An exposed tryptophan gives this binding site its character: it stands in a surface loop, and much of the binder's contact surface gathers around it. The target is a DUF433 domain-containing protein from Hymenobacter, and the sequence may be one domain of it. The binder is a nanobody, a single antibody domain that contacts its target mainly through three loops, CDR1 to CDR3. Residues are numbered sequentially along each chain.

Target: MVITENCLWGQPRLENRRLAVGDIVSQIDINSTIYEALQDYEITLQQARQALHYCRTLQCVKDKPIKFCHNCTLRVQQEGEADGDEQDNWKRADRLFREYFP

Starting nanobody: QVQLQESGGGLVQAGGSLRLSCAASGRISSIERIGWFRKAPGKEREFVAAILWKTGSIYYADSVKGRFAFSRDNAKNTVYLQMNSLKPEDTAVYYCVAEVREYYYGYGYEYDDYWGQGTQVTVSS

Predicted structure:
């Protein structure tokens, strides 16, 4: 298993690192290419692919309030928080996955 | 480094109230969220409530929602947990925990957790 939620806050992260799936998705999104994110975070293409897939398919456990993925409606569902035109991380991850792993 | 100091625990009768405090010091600007977890004998550690530091969004476990109220005082870097309508099953050691996002050379950003010492809450029948 490359991605785990077995941590205090239940935040999805790479196994054996404290690097969050949400941060990987964001890093890929803000760079010119995925390969810049691979260098900046010292992750493999397979790790990036699995992080994007994990997020895009909503594999995080949504029945628990402990899921704190930044910029994700799963985290803010019942509190009435409005972020305007901000995209959920799972939608960003789906767009990026389709771009780089067609 | 972040240091957390809890206070406010004690013994209270069922139906009563207590207010827990957690004062944060050190590299406070790196905090992503602060929250409360509790540990009762024979049970796994349980999430209670947390605040996302930048947005101010507050989240509760279902078991305490409507009875517990989380708040913060930005001037004192302190968060509070007001516990009302307490039940014997709320008996536990309550821990303040801060999630910190730090940059590690060669690894990028990673998350660390910093814990307080814990404060005992005991609710008698």
């Amino acid at each position: 298993m490359v991605i785990t939620e077995n941590c205090l806050w239940g935040q999805p992260r790479l196994e054996n690192r404290r690097l969050a799936v949400g941060d990987i998705v964001s890093q890929i999104d803000i760079n010119s290419t995925i390969y810049e994110a691979l260098q900046d975070y010292e992750i493999t293409l397979q790790q990036a692919r699995q992080a994007l897939h994990y997020c895009r398919t909503l594999q995080c456990v949504k029945d628990k309030p402990i899921k704190f993925c930044h910029n994700c409606t799963l985290r803010v569902q019942q509190e009435g928080e409005a972020d305007g035109d901000e995209q959920d991380n799972w939608k960003r991850a789906d767009r990026l996955f389709r771009e780089y792993f067609p | 480094q972040v240091q957390l100091q809890e206070s406010g625990g004690g013994l209270v009768q069922a139906g009563g109230s207590l207010r827990l405090s957690c004062a944060a010091s050190g590299r406070i600007s790196s905090i992503e969220r602060i929250g409360w977890f509790r540990k009762a004998p024979g049970k796994e550690r349980e999430f209670v409530a947390a605040i996302l530091w930048k947005t101010g969004s507050i989240y509760y476990a279902d078991s305490v929602k409507g009875r517990f109220a989380f708040s913060r005082d930005n001037a004192k870097n302190t968060v509070y947990l007001q516990m009302n309508s307490l039940k014997p099953e709320d008996t536990a050691v309550y821990y303040c925990v801060a999630e910190v996002r730090e940059y590690y050379y060669g690894y990028g950003y990673e998350y660390d957790d910093y814990w307080g010492q814990g404060t005992q809450v005991t609710v008698s029948s």

The tryptophan is target Trp9. Beside it lie Leu8 and Phe68, which make a greasy patch. Arg17 and Arg18 form a basic stretch nearby, while Asp23, Asp40 and Glu42 supply negative charge. In the starting model, binder residues Arg33, Phe37, Val97 and Glu99 lay against Trp9. Binder Arg101 formed a salt bridge with target Asp23, and the end of CDR3, from Tyr107 to Asp113, ran along the two arginines.

Every structure and every binding outcome below was calculated; none was measured. Each variant was compared with the template, meaning the best design so far, which at first was the starting nanobody.

**Variant 1: Y59H/E99S/G106L**

Three changes were made together. In the template, Tyr59 in CDR2 lay against target Phe68 and Glu79, Glu99 in CDR3 lay against Trp9, and Gly106 only grazed Glu42. The variant underperformed the template in silico, so the template was kept. No reliable placement was predicted for the new side chains. Serine is much smaller than glutamate and may have covered less of Trp9, but the three effects cannot be separated.

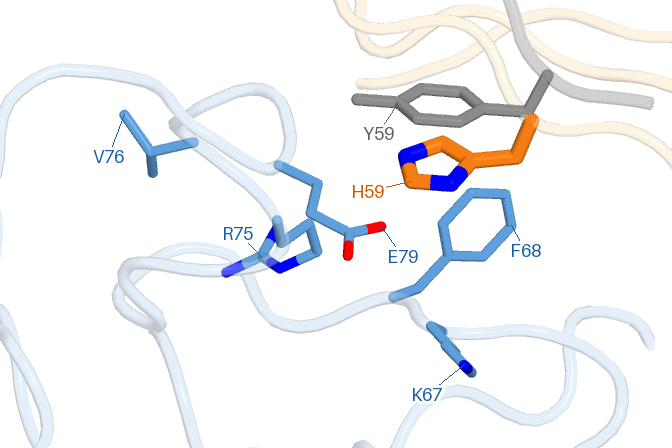
Close-up of Y59H, with the old side chain in gray, the new one in orange and target residues Lys67, Phe68, Arg75, Val76 and Glu79 in blue. Dashes in these pictures mark polar contacts in a single prediction; the text goes by what most predictions agree on, which may be fewer bonds.

**Variant 2: Y59P**

This change replaced the same CDR2 tyrosine, which touched target Phe68 and Glu79, with proline. Predicted binding was about the same, and the template stayed in place. Pro59 kept the contact with Phe68 but lost Glu79. Elsewhere, binder Tyr111 gained a hydrogen bond and contact with target His70, while Arg33 lost Phe68. A nonpolar ring against Phe68 was probably sufficient here.

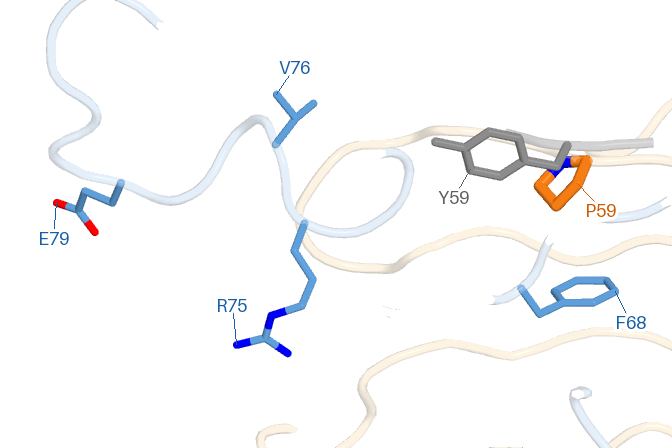
Close-up of Y59P beside target residues Phe68, Arg75, Val76 and Glu79.

**Variant 3: I58F**

Ile58, also in CDR2, made no steady contact with the target. Its change to phenylalanine was predicted to be harmless, with no clear gain, and the template was retained. Phe58 made no steady contact either. A larger aromatic side chain probably matters little where it does not reach the target.

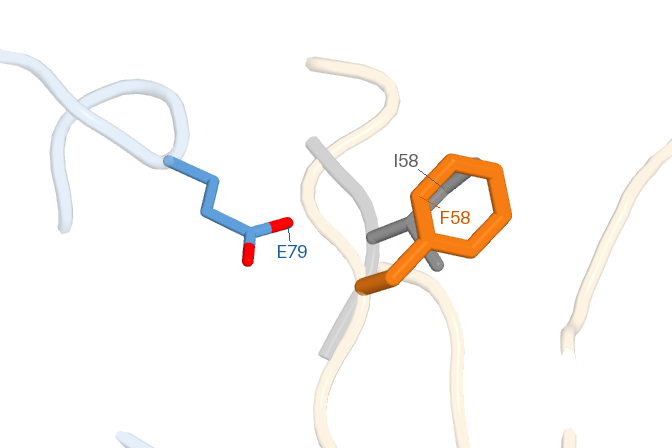
Close-up of I58F, with target residue Glu79 drawn.

**Variant 4: E110G**

Glu110 in CDR3 formed salt bridges with target Arg17 and Arg18, and also lay against Arg18 and Leu19. Its change to glycine was predicted to impair binding, and the template was unchanged. The model gave no dependable position for Gly110. Glycine has neither the negative charge nor the side chain needed for those contacts, which is the likely reason for the loss.

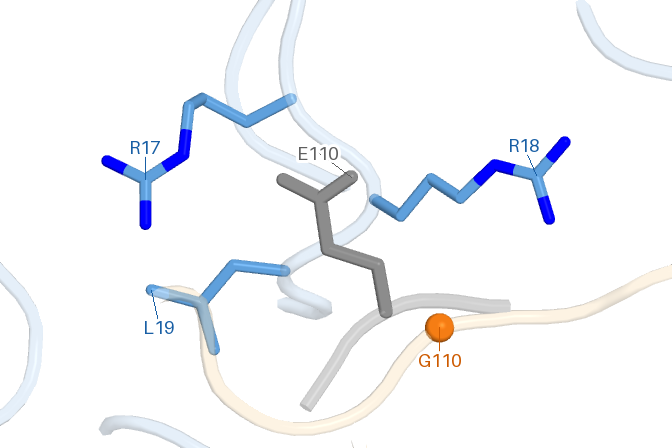
Close-up of E110G at target residues Arg17, Arg18 and Leu19.

**Variant 5: Y111F**

Tyr111 in CDR3 lay against target Gln11, Ala20 and Asp23. It also hydrogen-bonded to Asp23, and its backbone hydrogen-bonded to Arg18. The change to phenylalanine, which removes only the hydroxyl, was expected to give a weaker binder, so the template stood. No trustworthy contacts were predicted for Phe111. Losing the polar group near Asp23 is a plausible cause.

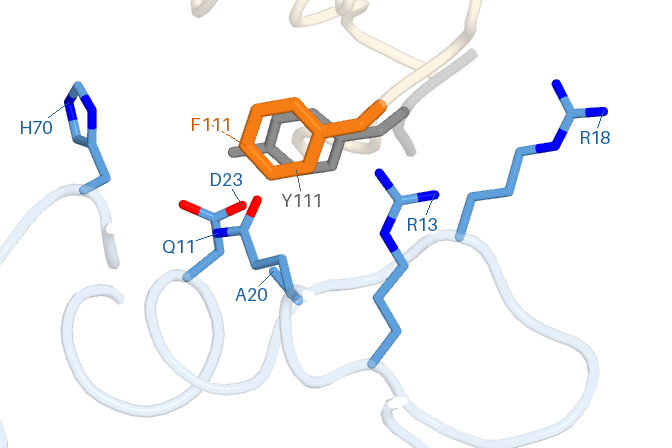
Close-up of Y111F among target residues Gln11, Arg13, Arg18, Ala20, Asp23 and His70.

**Variant 6: Y111L**

The same tyrosine, with the same contacts to Gln11, Arg18, Ala20 and Asp23, was next changed to leucine. Again the variant underperformed in silico, and the template was kept. The placement of Leu111 was uncertain. Leucine lacks both the hydroxyl and the aromatic ring, so it probably could not replace tyrosine's mixed polar and nonpolar contacts.

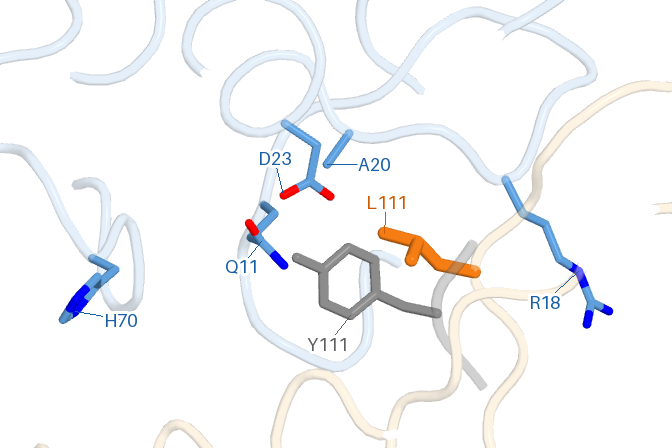
Close-up of Y111L among target residues Gln11, Arg18, Ala20, Asp23 and His70.

**Variant 7: R33K/E99L/Y107G**

In the template, Arg33 in CDR1 lay against target Trp9 and Phe68, and Glu99 lay against Trp9. Tyr107 touched Arg17 and hydrogen-bonded to it through its backbone. Together, the three changes were predicted to be strongly harmful, and the template was not replaced. None of the new residues had a reliable pose. Glycine at 107 removes a whole side chain, which may have contributed, but the loss cannot be assigned to one position.

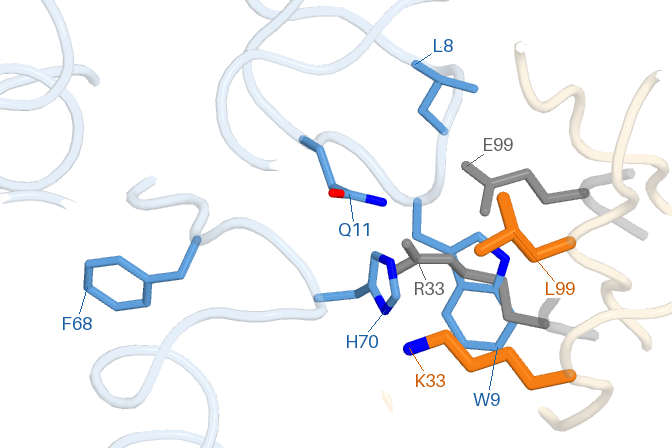
Close-up of R33K and E99L beside target residues Leu8, Trp9, Gln11, Phe68 and His70.

**Variant 8: V97Y**

Val97, a compact nonpolar residue in CDR3, sat against target Leu8 and Trp9. Predicted binding was far weaker after its change to tyrosine, and the template carried on. No dependable contacts were predicted for Tyr97. Tyrosine is much bulkier than valine and was probably too large for the space beside Leu8 and Trp9.

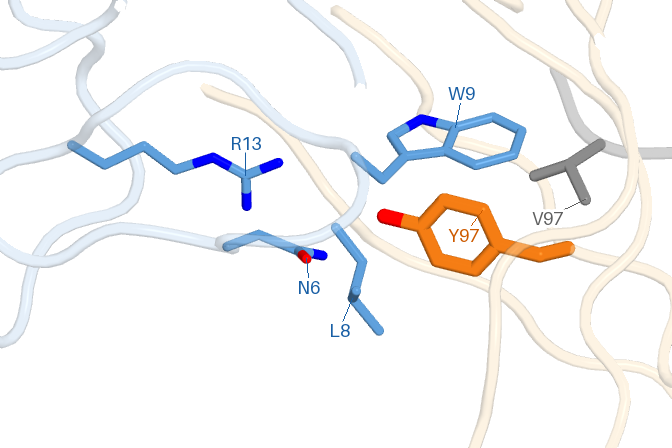
Close-up of V97Y beside target residues Asn6, Leu8, Trp9 and Arg13.

**Variant 9: Y107R**

Tyr107 lay against target Arg17, with a hydrogen bond from its backbone. The change to arginine outperformed the template in silico, and Y107R became the new template. Arg107 kept both the contact and the backbone hydrogen bond, but it also placed a positive charge close to that of Arg17. Such like charges should be unfavorable, so the listed contacts do not explain the gain.

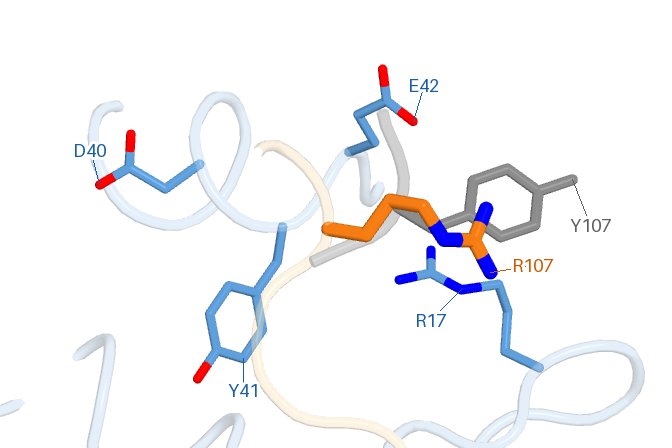
Close-up of Y107R beside target residues Arg17, Asp40, Tyr41 and Glu42.

**Variant 10: G35T**

Gly35 in CDR1 came only marginally close to target Trp9. Its change to threonine was predicted to impair binding, so the Y107R template was kept. Thr35 now pressed against Trp9, and the whole pose shifted. Binder Arg33 gained a salt bridge with Asp23, and Glu99 gained hydrogen bonds to Trp9 and Gln11. In exchange, Arg33 lost Trp9, Phe37 lost Leu8 and Phe47 lost Ile66. The added bulk probably disturbed the fit around Trp9.

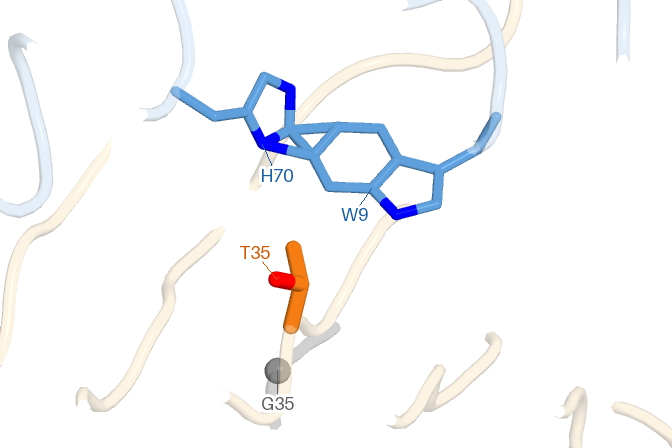
Close-up of G35T with the old binder laid onto the new pose, showing target residues Trp9 and His70.

**Variant 11: E110L**

Glu110, with its salt bridges to target Arg17 and Arg18, was changed to leucine. Predicted binding was weaker, and the template did not change. Leu110 still touched Arg18, and the close approach of binder Arg107 to Arg17 disappeared. Leucine keeps bulk but not charge, which suggests that contact alone did not make up for the missing salt bridges.

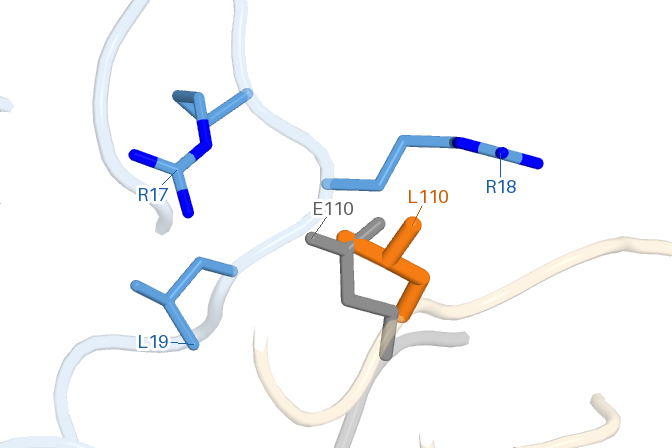
Close-up of E110L at target residues Arg17, Arg18 and Leu19.

**Variant 12: D112W**

Asp112, near the end of CDR3, formed a salt bridge with target Arg18. Its change to tryptophan was predicted to improve binding, and the variant became the template, now carrying Y107R and D112W. Trp112 lay against Arg18 in place of the salt bridge. Phe47 lost its contact with Ile66, and Val97 lost Leu8. The broad aromatic surface may have suited the long arginine side chain better than the short acid did.

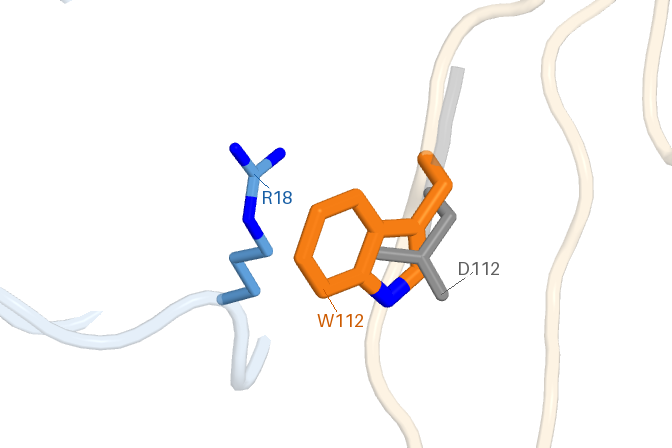
Close-up of D112W at target residue Arg18.

**Variant 13: T55Y**

Thr55 in CDR2 was only marginally in contact with target Gln78. Its change to tyrosine was expected to give a much weaker binder, and the template was retained. No reliable pose emerged for Tyr55. The likeliest cause is size, since tyrosine is far larger than threonine and would need room at this edge of the interface.

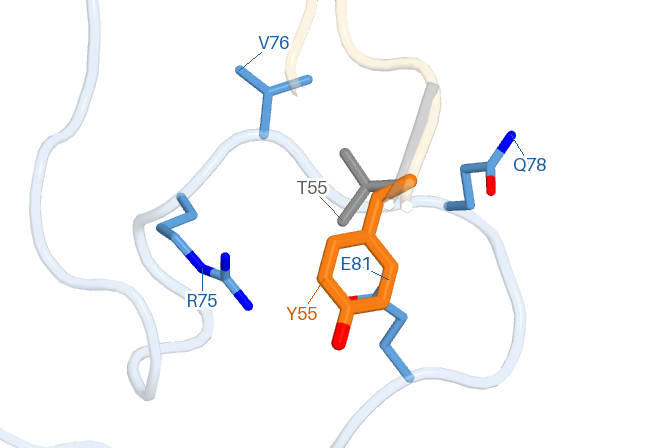
Close-up of T55Y with the variant laid onto the earlier design's pose, showing target residues Arg75, Val76, Gln78 and Glu81.

**Variant 14: E99D**

Glu99 lay against target Trp9. Shortening it to aspartate, which keeps the negative charge, was predicted to be severely harmful, and the template was kept. Asp99 had no dependable placement. Its shorter side chain probably reached Trp9 less well.

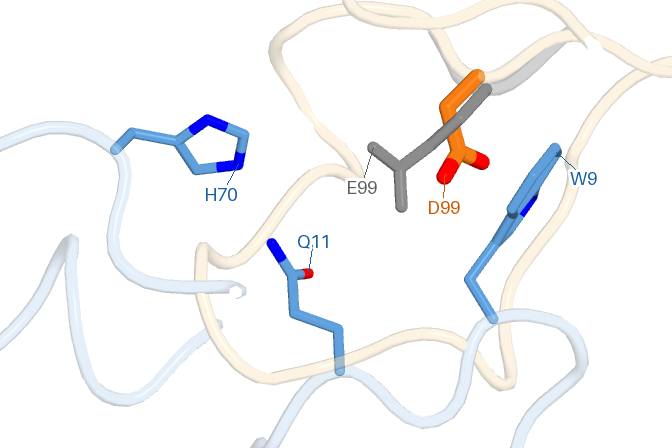
Close-up of E99D with the variant laid onto the earlier design's pose, showing target residues Trp9, Gln11 and His70.

**Variant 15: R33Y/T55M/W112Q**

In the template, Arg33 lay against target Trp9, Thr55 grazed Gln78, and Trp112 covered part of Arg18. With all three changed, the variant underperformed in silico, and the template stayed. Tyr33 touched both Trp9 and Phe68, Met55 came marginally near Glu79, and Gln112 made only slight contact with Arg18. Binder Arg107 gained a salt bridge with Glu42 and contact with Arg17, and Asp113 gained a salt bridge with Arg18. The smaller glutamine may have cost contact with Arg18, but the changes were not isolated.

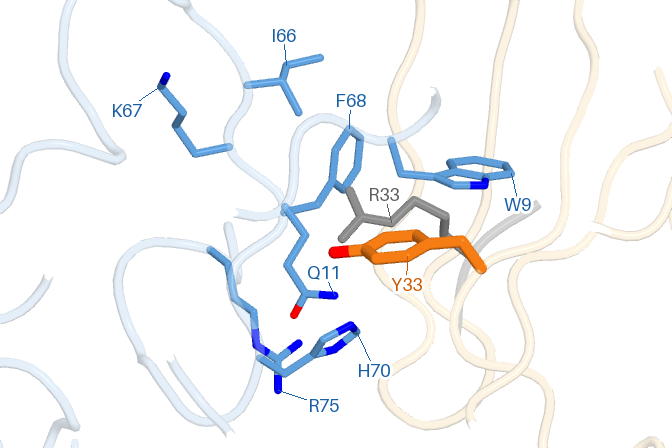
Close-up of R33Y beside target residues Trp9, Gln11, Ile66, Lys67, Phe68, His70 and Arg75.

**Variant 16: G35N**

Gly35, which sat at the margin of target Trp9, was changed to asparagine. Predicted binding was far weaker, and the template was kept. Asn35 could not be placed with confidence. As with threonine, adding a side chain where glycine has none probably crowded the region near Trp9.

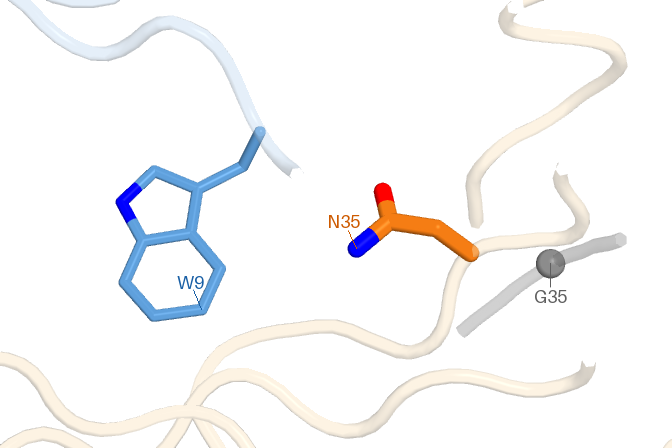
Close-up of G35N at target residue Trp9.

**Variant 17: E99F/Y109Q/Y111E**

Glu99 lay against target Trp9. Tyr109 skirted Arg18, Leu19, Ala20, Asp23 and Tyr41, and Tyr111 held its contacts with Gln11, Arg18, Ala20 and Asp23. Changing all three was predicted to harm binding badly, so the template remained. None of the new side chains had a trustworthy pose. Glutamate at 111 would bring negative charge toward Asp23, a likely source of repulsion, although the other two changes may also have contributed.

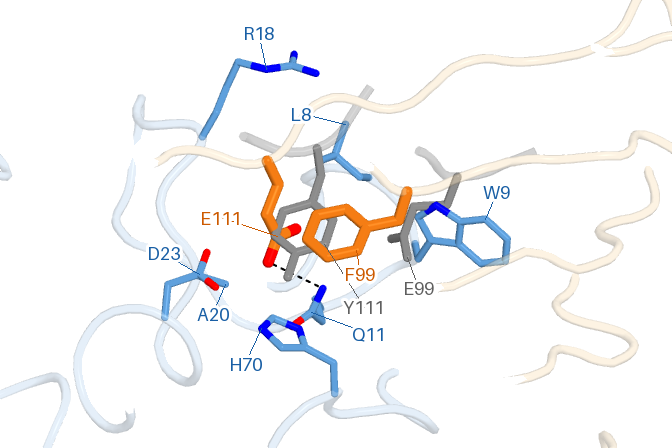
Close-up of Y111E and E99F among target residues Leu8, Trp9, Gln11, Arg18, Ala20, Asp23 and His70.

**Variant 18: E99I/Y109P/W112R**

The template's Glu99 lay against target Trp9, Tyr109 skirted the Leu19, Asp23 and Tyr41 region, and Trp112 lay against Arg18. The triple change was expected to give a stronger binder, and it became the template, with Y107R retained. Ile99 kept Trp9, and Pro109 touched Leu19, Asp23 and Tyr41. Arg112 stayed against Arg18 despite the like charges.

The pose shifted. Binder Arg33 gained hydrogen bonds to Gln11 and to the backbone of Leu8, Arg107 gained a backbone-to-backbone hydrogen bond with Asp40, and Asp113 lost Leu8. Nonpolar isoleucine may suit Trp9 better than charged glutamate, but the gain belongs to the combination.

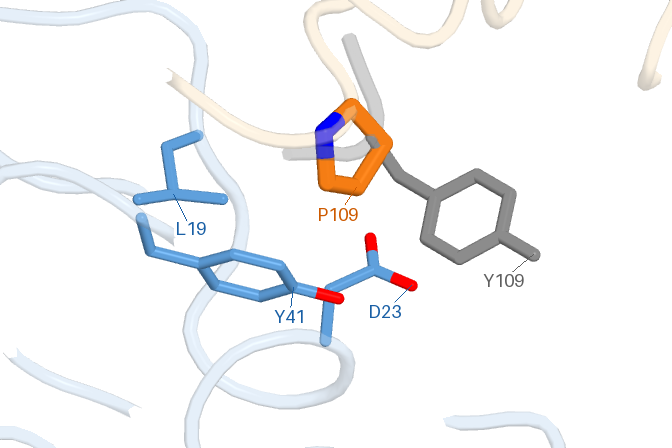
Close-up of Y109P beside target residues Leu19, Asp23 and Tyr41.

**Variant 19: I99E/Y105P/R112D**

Ile99 lay against target Trp9, Tyr105 made no steady contact, and Arg112 lay against Arg18. Changing all three was predicted to impair binding, and the template was kept. Glu99 still touched Trp9 and added a salt bridge with Arg13, while Asp112 formed one with Arg18. The pose shifted again: Phe37 and Asp113 gained Leu8, and Tyr111 gained Arg13, but Arg33 lost its hydrogen bonds to Leu8 and Gln11, and Ala50 lost Trp9. The lost contacts may have outweighed the new charge pairs, though no single change can be held responsible.

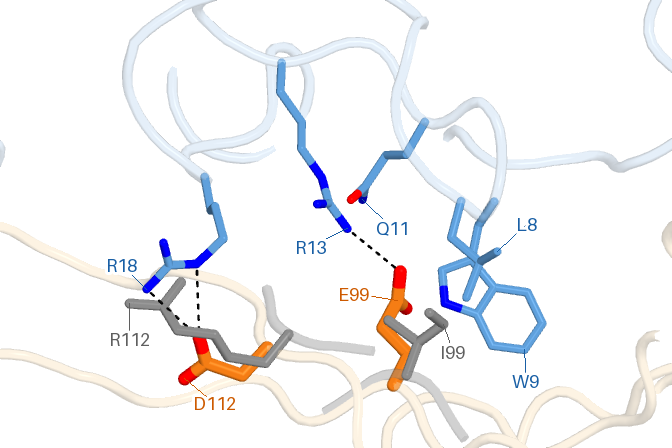
Close-up of I99E and R112D beside target residues Leu8, Trp9, Gln11, Arg13 and Arg18.

**Final design and what the target favors**

The best design overall was variant 18, which carries E99I, Y107R, Y109P and W112R, the last at a position that began as aspartate. It was predicted to bind far more strongly than the starting nanobody.

Final nanobody: QVQLQESGGGLVQAGGSLRLSCAASGRISSIERIGWFRKAPGKEREFVAAILWKTGSIYYADSVKGRFAFSRDNAKNTVYLQMNSLKPEDTAVYYCVAIVREYYYGRGPEYRDYWGQGTQVTVSS

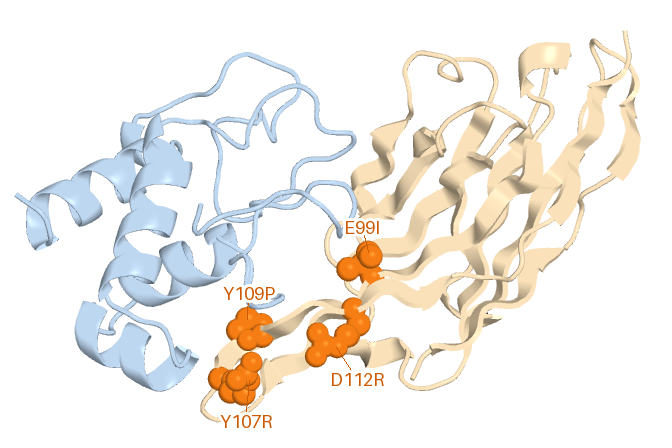
The whole final complex, with the target in pale blue, the binder in pale orange and the side chains that differ from the start as orange spheres.

The predictions favor a close, largely nonpolar fit around target Trp9. Position 97 wants a compact side chain: valine served, and tyrosine was strongly unfavorable. Position 35 is best left as glycine, since threonine and asparagine both weakened predicted binding. Position 99 is less settled. Isoleucine belonged to the best combination, but leucine and phenylalanine appeared in poor ones, so being nonpolar is not enough. Aspartate alone was clearly unfavorable there. Arg33 is worth keeping for its contacts with Trp9 and Phe68 and its hydrogen bonds near Leu8, although its replacements were tested only in combinations.

Along target Arg17 and Arg18, position 110 wants glutamate, because neither glycine nor leucine could replace its charge. Position 111 wants tyrosine, whose ring and hydroxyl both appear useful beside Gln11, Ala20 and Asp23. At position 107, arginine was favored, and in the final model it formed a salt bridge with Glu42 despite lying near Arg17. Position 112 favored tryptophan over aspartate when tested alone. Arginine there succeeded only as part of a combination, so its own value is uncertain, as is that of proline at 109. Arg101 kept its salt bridge with Asp23 and was never varied.

At the edge, positions 58 and 59 tolerated phenylalanine and proline respectively, but tyrosine at 55 was strongly unfavorable. The main things to avoid are added bulk near Trp9, loss of the acid at 110, and the assumption that more salt bridges must mean stronger predicted binding.